# Designing a minibinder for a Bacteroides XRE family transcriptional regulator

Target sequence: MMDRKELSFMIKNMRENSGVSKYRASKDSGLTEIQIGYMDDATHSYSIGNMFRYLNAIGGYLQIRSSIYKNSFILKSREDFVIAFKEMRATNQLSQKKAALKIGVNSAIITGIESRNIDTSVDKFIQCVYGLEYEIIVKKAN

Starting binder: DPDIEALLKDLQREMRKFAKYLRQFGRRKGDDDFDEDDEFDPDDSGPYADIKGLFAELRRRLRQ

All structures and effects on binding here are computed predictions, presumably reasonable guesses, and none has been measured.

## Step 1

What happens if the binder changes leucine 7 to glutamine and aspartate 44 to alanine?

Result: Predicted binding is greatly reduced, with no reliable placement on the target. In the starting design, which remains the incumbent (the best so far), Leu7 rests against target Ile34, while Asp44 forms a salt bridge with target Lys124, touches Ile109 and pairs backbones with Ser121. Losing either the hydrophobic contact or the charge could be responsible.

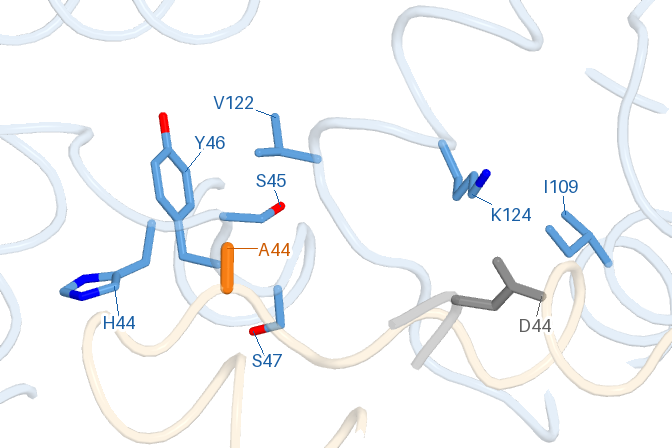
Aspartate 44 to alanine, overlaid on the earlier pose near target Ile109 and Lys124, with the old side chain gray, the new one orange and target residues blue. Here and below, any dashes link polar atoms that lie close in one sampled model; a bond that most other predictions lack is treated as absent in the text.

## Step 2

How does the binder fare with glycine 46 to threonine?

Result: The modelled interaction gets weaker, and the pose becomes uncertain. Gly46, in the second helix, makes a backbone hydrogen bond with target Asp119. Such a close approach probably leaves little room for a side chain. The incumbent stays.

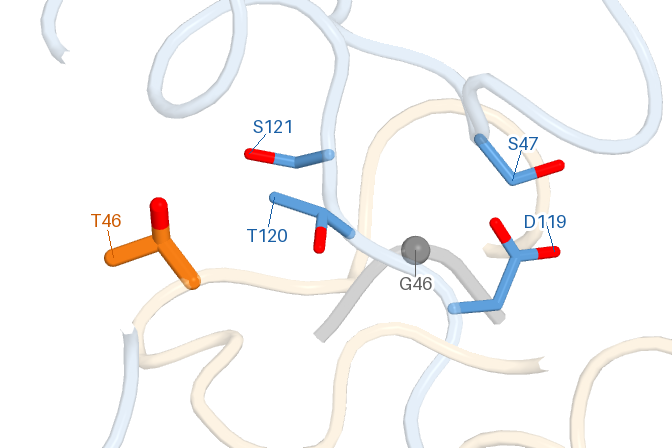
Glycine 46 to threonine, overlaid on the earlier pose beside target Asp119, Thr120 and Ser121.

## Step 3

What follows from glutamine 24 to isoleucine together with serine 45 to alanine?

Result: This is a large predicted gain, and the variant becomes the incumbent. In the first helix, Gln24 only grazed target Ile118, whereas Ile24 lies against Arg116, whose long carbon chain plausibly suits a hydrophobic neighbor. Binder loop position 45 makes only glancing contact either way.

The binder also gains hydrogen bonds from Glu14 to target Gln35 and from Lys17 to target Asn50, and its Tyr21 meets target Asp119, although its Arg28 loses a bond to target Thr111. Neither substitution can take sole credit.

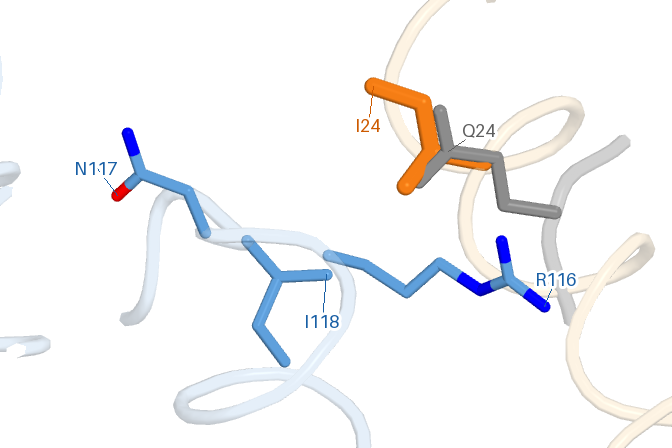
Glutamine 24 to isoleucine, near target Arg116 and Ile118.

## Step 4

What is the effect of glutamate 39 to proline with alanine 49 to valine?

Result: Predicted binding falls sharply, so both are discarded. Binder Glu39 made a backbone hydrogen bond to target Asn106, which proline, a rigid residue lacking an amide hydrogen, does not keep. Val49 retains alanine's contacts with target Ser45 and Tyr46 and reaches Ser121, but binder Tyr21, Asp38 and Asp50 all lose some packing. An altered loop or crowding could explain the loss.

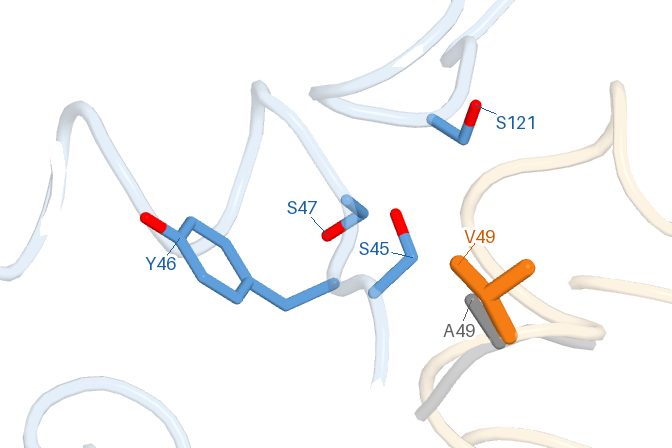
Alanine 49 to valine, beside target Ser45, Tyr46 and Ser121.

## Step 5

What about alanine 45 to lysine and alanine 49 to leucine?

Result: The modelled interaction is much weaker, and no dependable pose emerges. Binder Ala45 skimmed target Asp119, Thr120 and Ser121, and Ala49 sat against target Ser45 and Tyr46. Either longer side chain may be too bulky for these loops. The incumbent keeps both alanines.

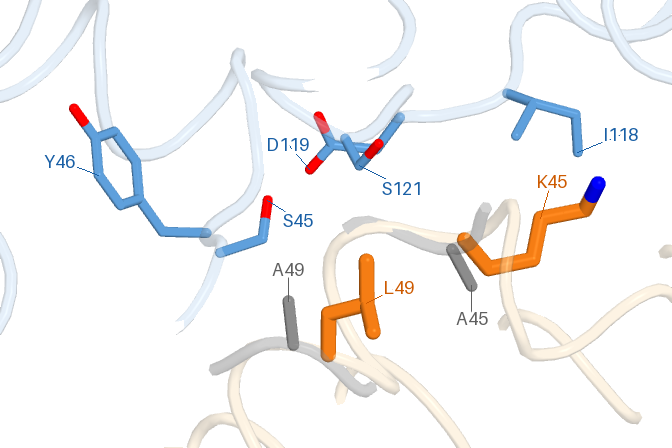
Alanine 45 to lysine and alanine 49 to leucine, near target Ser45, Tyr46, Asp119 and Ser121.

## Step 6

What comes of arginine 28 to isoleucine plus aspartate 35 to asparagine?

Result: Predicted binding is improved, and both substitutions are carried forward. Binder Arg28 touched target Ala108, while Ile28 also covers Thr111 and Arg116. An uncharged, hydrophobic side chain may fit better beside that positive arginine. In the binder's loop, Asn35 trades aspartate's salt bridge with target Lys97 for a hydrogen bond to Ser107. Their separate contributions are unknown.

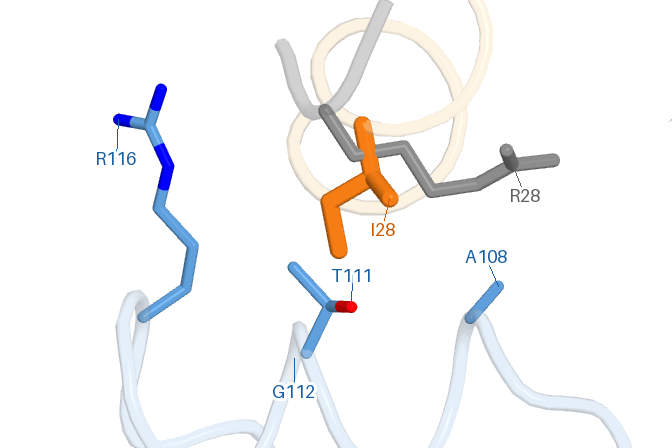
Arginine 28 to isoleucine, against target Ala108, Thr111 and Arg116.

## Step 7

How do glutamate 14 to serine and isoleucine 28 to threonine affect the binder?

Result: They bring a predicted loss and are dropped. Ser14 appears too short for glutamate's hydrogen bonds to target Gln35 and Asn50, and binder Lys17 also lets go of that asparagine. The smaller, more polar Thr28 still touches target Ala108 and Thr111 but misses Arg116. Either shortening could matter.

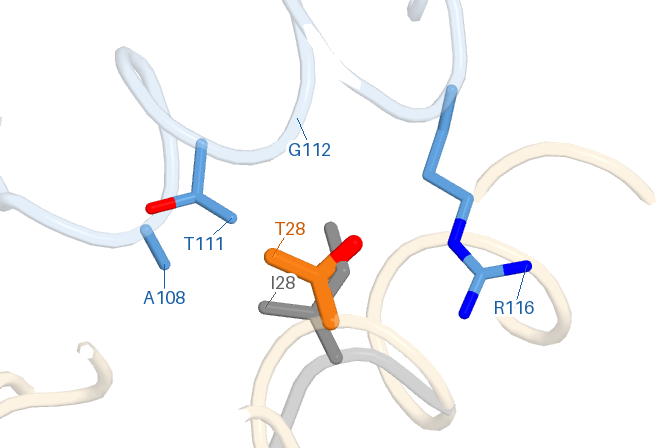
Isoleucine 28 to threonine, near target Ala108, Thr111 and Arg116.

## Step 8

What happens with glycine 46 to glutamine and aspartate 50 to leucine?

Result: Predicted binding is far weaker, without a trustworthy pose, and the incumbent stands. Binder Asp50, in the second helix, hydrogen-bonds to target Tyr38, Ser47 and Asn50, which a leucine side chain cannot do. Gln46 also adds bulk where the binder's backbone meets target Asp119. Both changes are plausible causes.

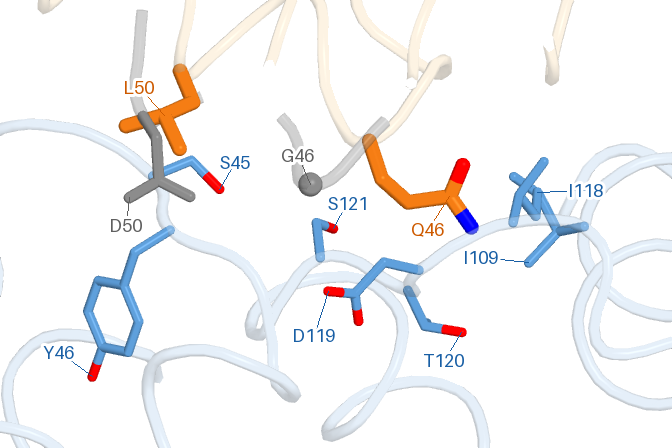
Glycine 46 to glutamine and aspartate 50 to leucine, near target Tyr46, Asp119 and Ser121.

## Step 9

What does aspartate 50 to asparagine do alone?

Result: The modelled interaction weakens, so aspartate stays. The new asparagine still bonds to target Ser47 but loses Tyr38, Tyr46 and Asn50. Binder Asp10 and Glu14 also lose their bonds to target Thr32 and Gln35, respectively. Asparagine has a similar shape, but swapping an accepting oxygen for a donating amide group probably preserves only part of the network.

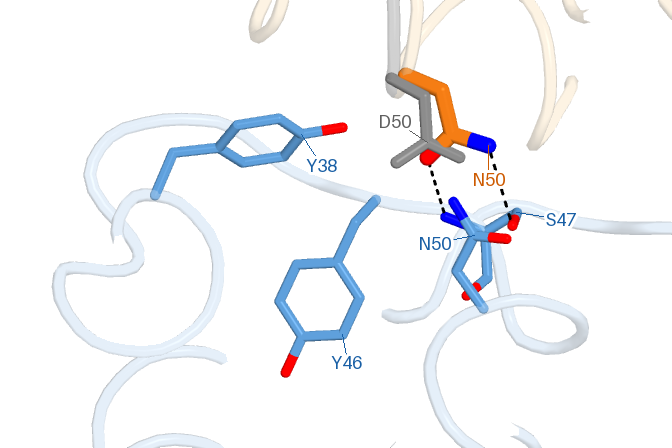
Aspartate 50 to asparagine, among target Tyr38, Tyr46, Ser47 and Asn50.

## Step 10

What is the effect of arginine 27 to glutamate?

Result: Predicted binding is essentially unchanged, and the incumbent is retained. Binder Arg27 sat near the like charge of target Arg116, and Glu27 forms a salt bridge with it, while binder Asp38 loses packing against target Ser107. The new charge pair may be worth little if water competes for it.

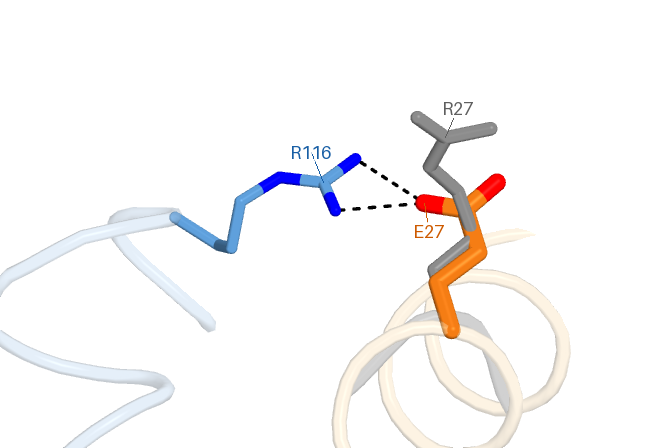
Arginine 27 to glutamate, beside target Arg116.

## Step 11

How does the design respond to glutamate 14 to glutamine with glutamate 39 to tyrosine?

Result: A large predicted loss rules out this pair. Gln14 only brushes target Gln35 and Asn50, where glutamate made hydrogen bonds, and binder Lys17 loses its bond to that asparagine too. Tyr39 preserves the backbone bond to target Asn106. The contacts point toward position 14, but the tyrosine cannot be cleared.

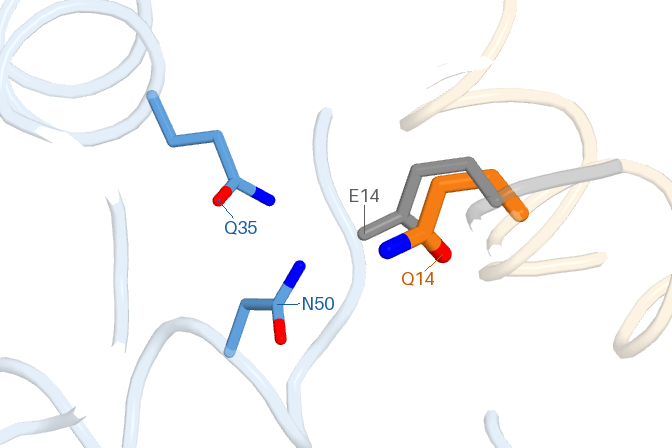
Glutamate 14 to glutamine, near target Gln35 and Asn50.

## Step 12

What follows from aspartate 50 to isoleucine?

Result: Predicted binding is greatly reduced, and the binder has no convincing placement. Isoleucine's side chain offers no hydrogen bonds to target Tyr38, Ser47 or Asn50. As the only substitution, it suggests that this site needs a polar partner. The incumbent stays.

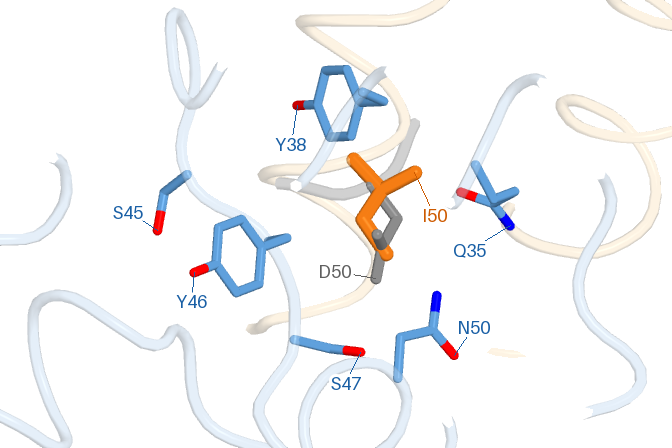
Aspartate 50 to isoleucine, among target Tyr38, Ser47 and Asn50.

## Step 13

What comes of aspartate 38 to alanine?

Result: The modelled interaction gets stronger, giving a new incumbent. Binder Asp38 lay against target Asn106, Ser107 and Ala108, hydrogen-bonding to the serine and alanine. Ala38 makes only light contact, but binder Phe34 now settles against target Lys97 and Ser107, and binder Asn35 bonds to the backbone of target Ala108. Trimming the side chain seems to let its loop neighbors fit better.

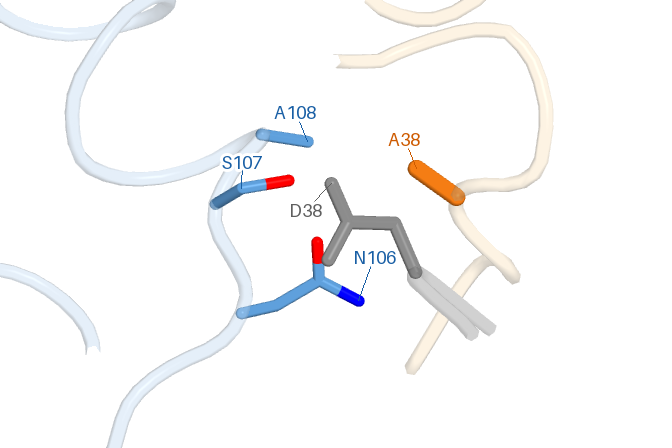
Aspartate 38 to alanine, beside target Asn106, Ser107 and Ala108.

## Step 14

What about aspartate 10 to leucine and glycine 30 to alanine?

Result: Predicted binding stays about level, and neither is adopted. Leu10 still touches target Thr32 without aspartate's hydrogen bond, suggesting that bond is dispensable. Binder position 30 has no lasting target contact either way.

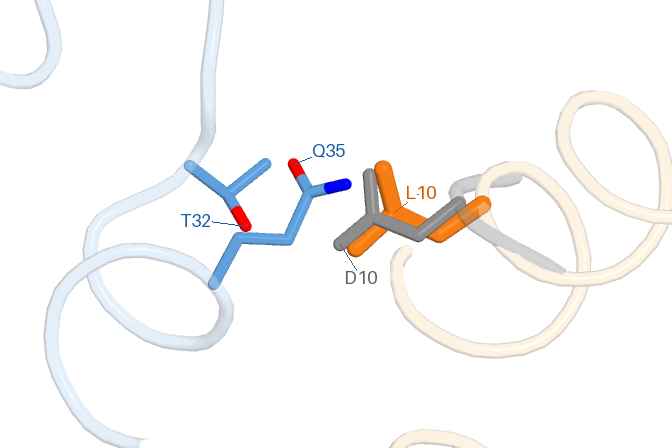
Aspartate 10 to leucine, near target Thr32 and Gln35.

## Step 15

What happens with lysine 17 to alanine and arginine 27 to tyrosine?

Result: The pair brings a large predicted loss and is set aside. Both remove positive charges near target arginines, but Ala17 also gives up lysine's hydrogen bond to target Asn50. Tyr27 still leans on target Arg116, while binder Asp31 loses its salt bridge there and binder Asn35 loses its bonds to target Ser107 and Ala108. These losses may outweigh any relief of repulsion.

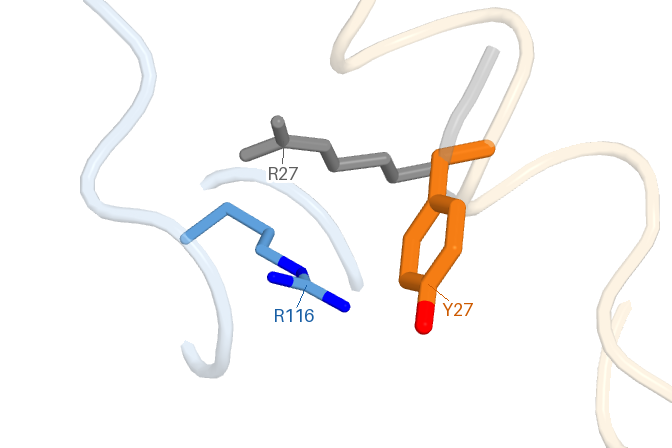
Arginine 27 to tyrosine, beside target Arg116.

## Step 16

What is the effect of alanine 6 to glutamate with aspartate 50 to asparagine?

Result: The modelled interaction is roughly unchanged, so the incumbent remains. Glu6 reaches target Thr32, where alanine had no steady contact. The binder's new asparagine again bonds only to target Ser47, and binder Glu14 and Lys17 each give up hydrogen bonding. Glu6 or the changes since step 9 may offset the asparagine's cost, but the contacts do not settle this.

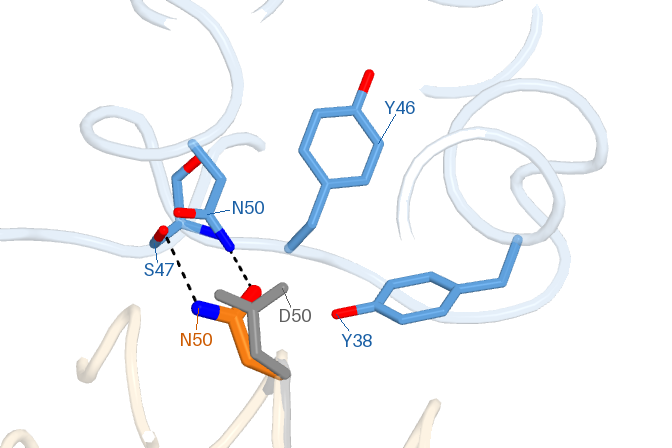
Aspartate 50 to asparagine, near target Tyr38, Tyr46, Ser47 and Asn50.

## The final design

The best design comes from step 13, with a confidently modelled interface and predicted binding far better than at the start. It carries glutamine 24 to isoleucine, arginine 28 to isoleucine, aspartate 35 to asparagine, aspartate 38 to alanine and serine 45 to alanine.

Final sequence: DPDIEALLKDLQREMRKFAKYLRIFGRIKGDDDFNEDAEFDPDDAGPYADIKGLFAELRRRLRQ

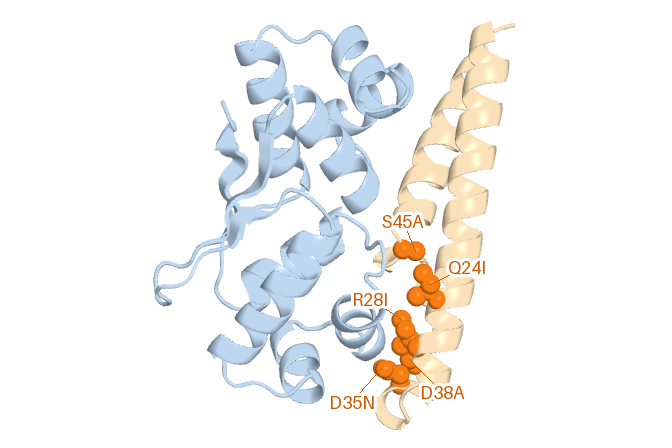
The final complex, with the target pale blue, the binder pale orange and side chains that differ from the start as orange spheres.

## What does this target want from a binder?

The clearest predicted preferences, each from a lone substitution, are for binder Gly46 against target Asp119, Asp50 among target Tyr38, Ser47 and Asn50, and a small Ala38 beside the binder's Phe34 and Asn35.

With evidence only from paired substitutions, the predictions also favor hydrophobic Ile24 and Ile28 around target Arg116, and hydrogen-bonding Glu14 and Lys17 at target Asn50. They likewise support keeping binder Leu7 on target Ile34 and binder Asp44 opposite target Lys124.

The predictions argue against hydrophobic residues at binder position 50 and a side chain at 46, and more tentatively against bulk at 45 or 49 and proline at 39. Positions 10 and 30 look tolerant, and a salt bridge from 27 brings no predicted gain.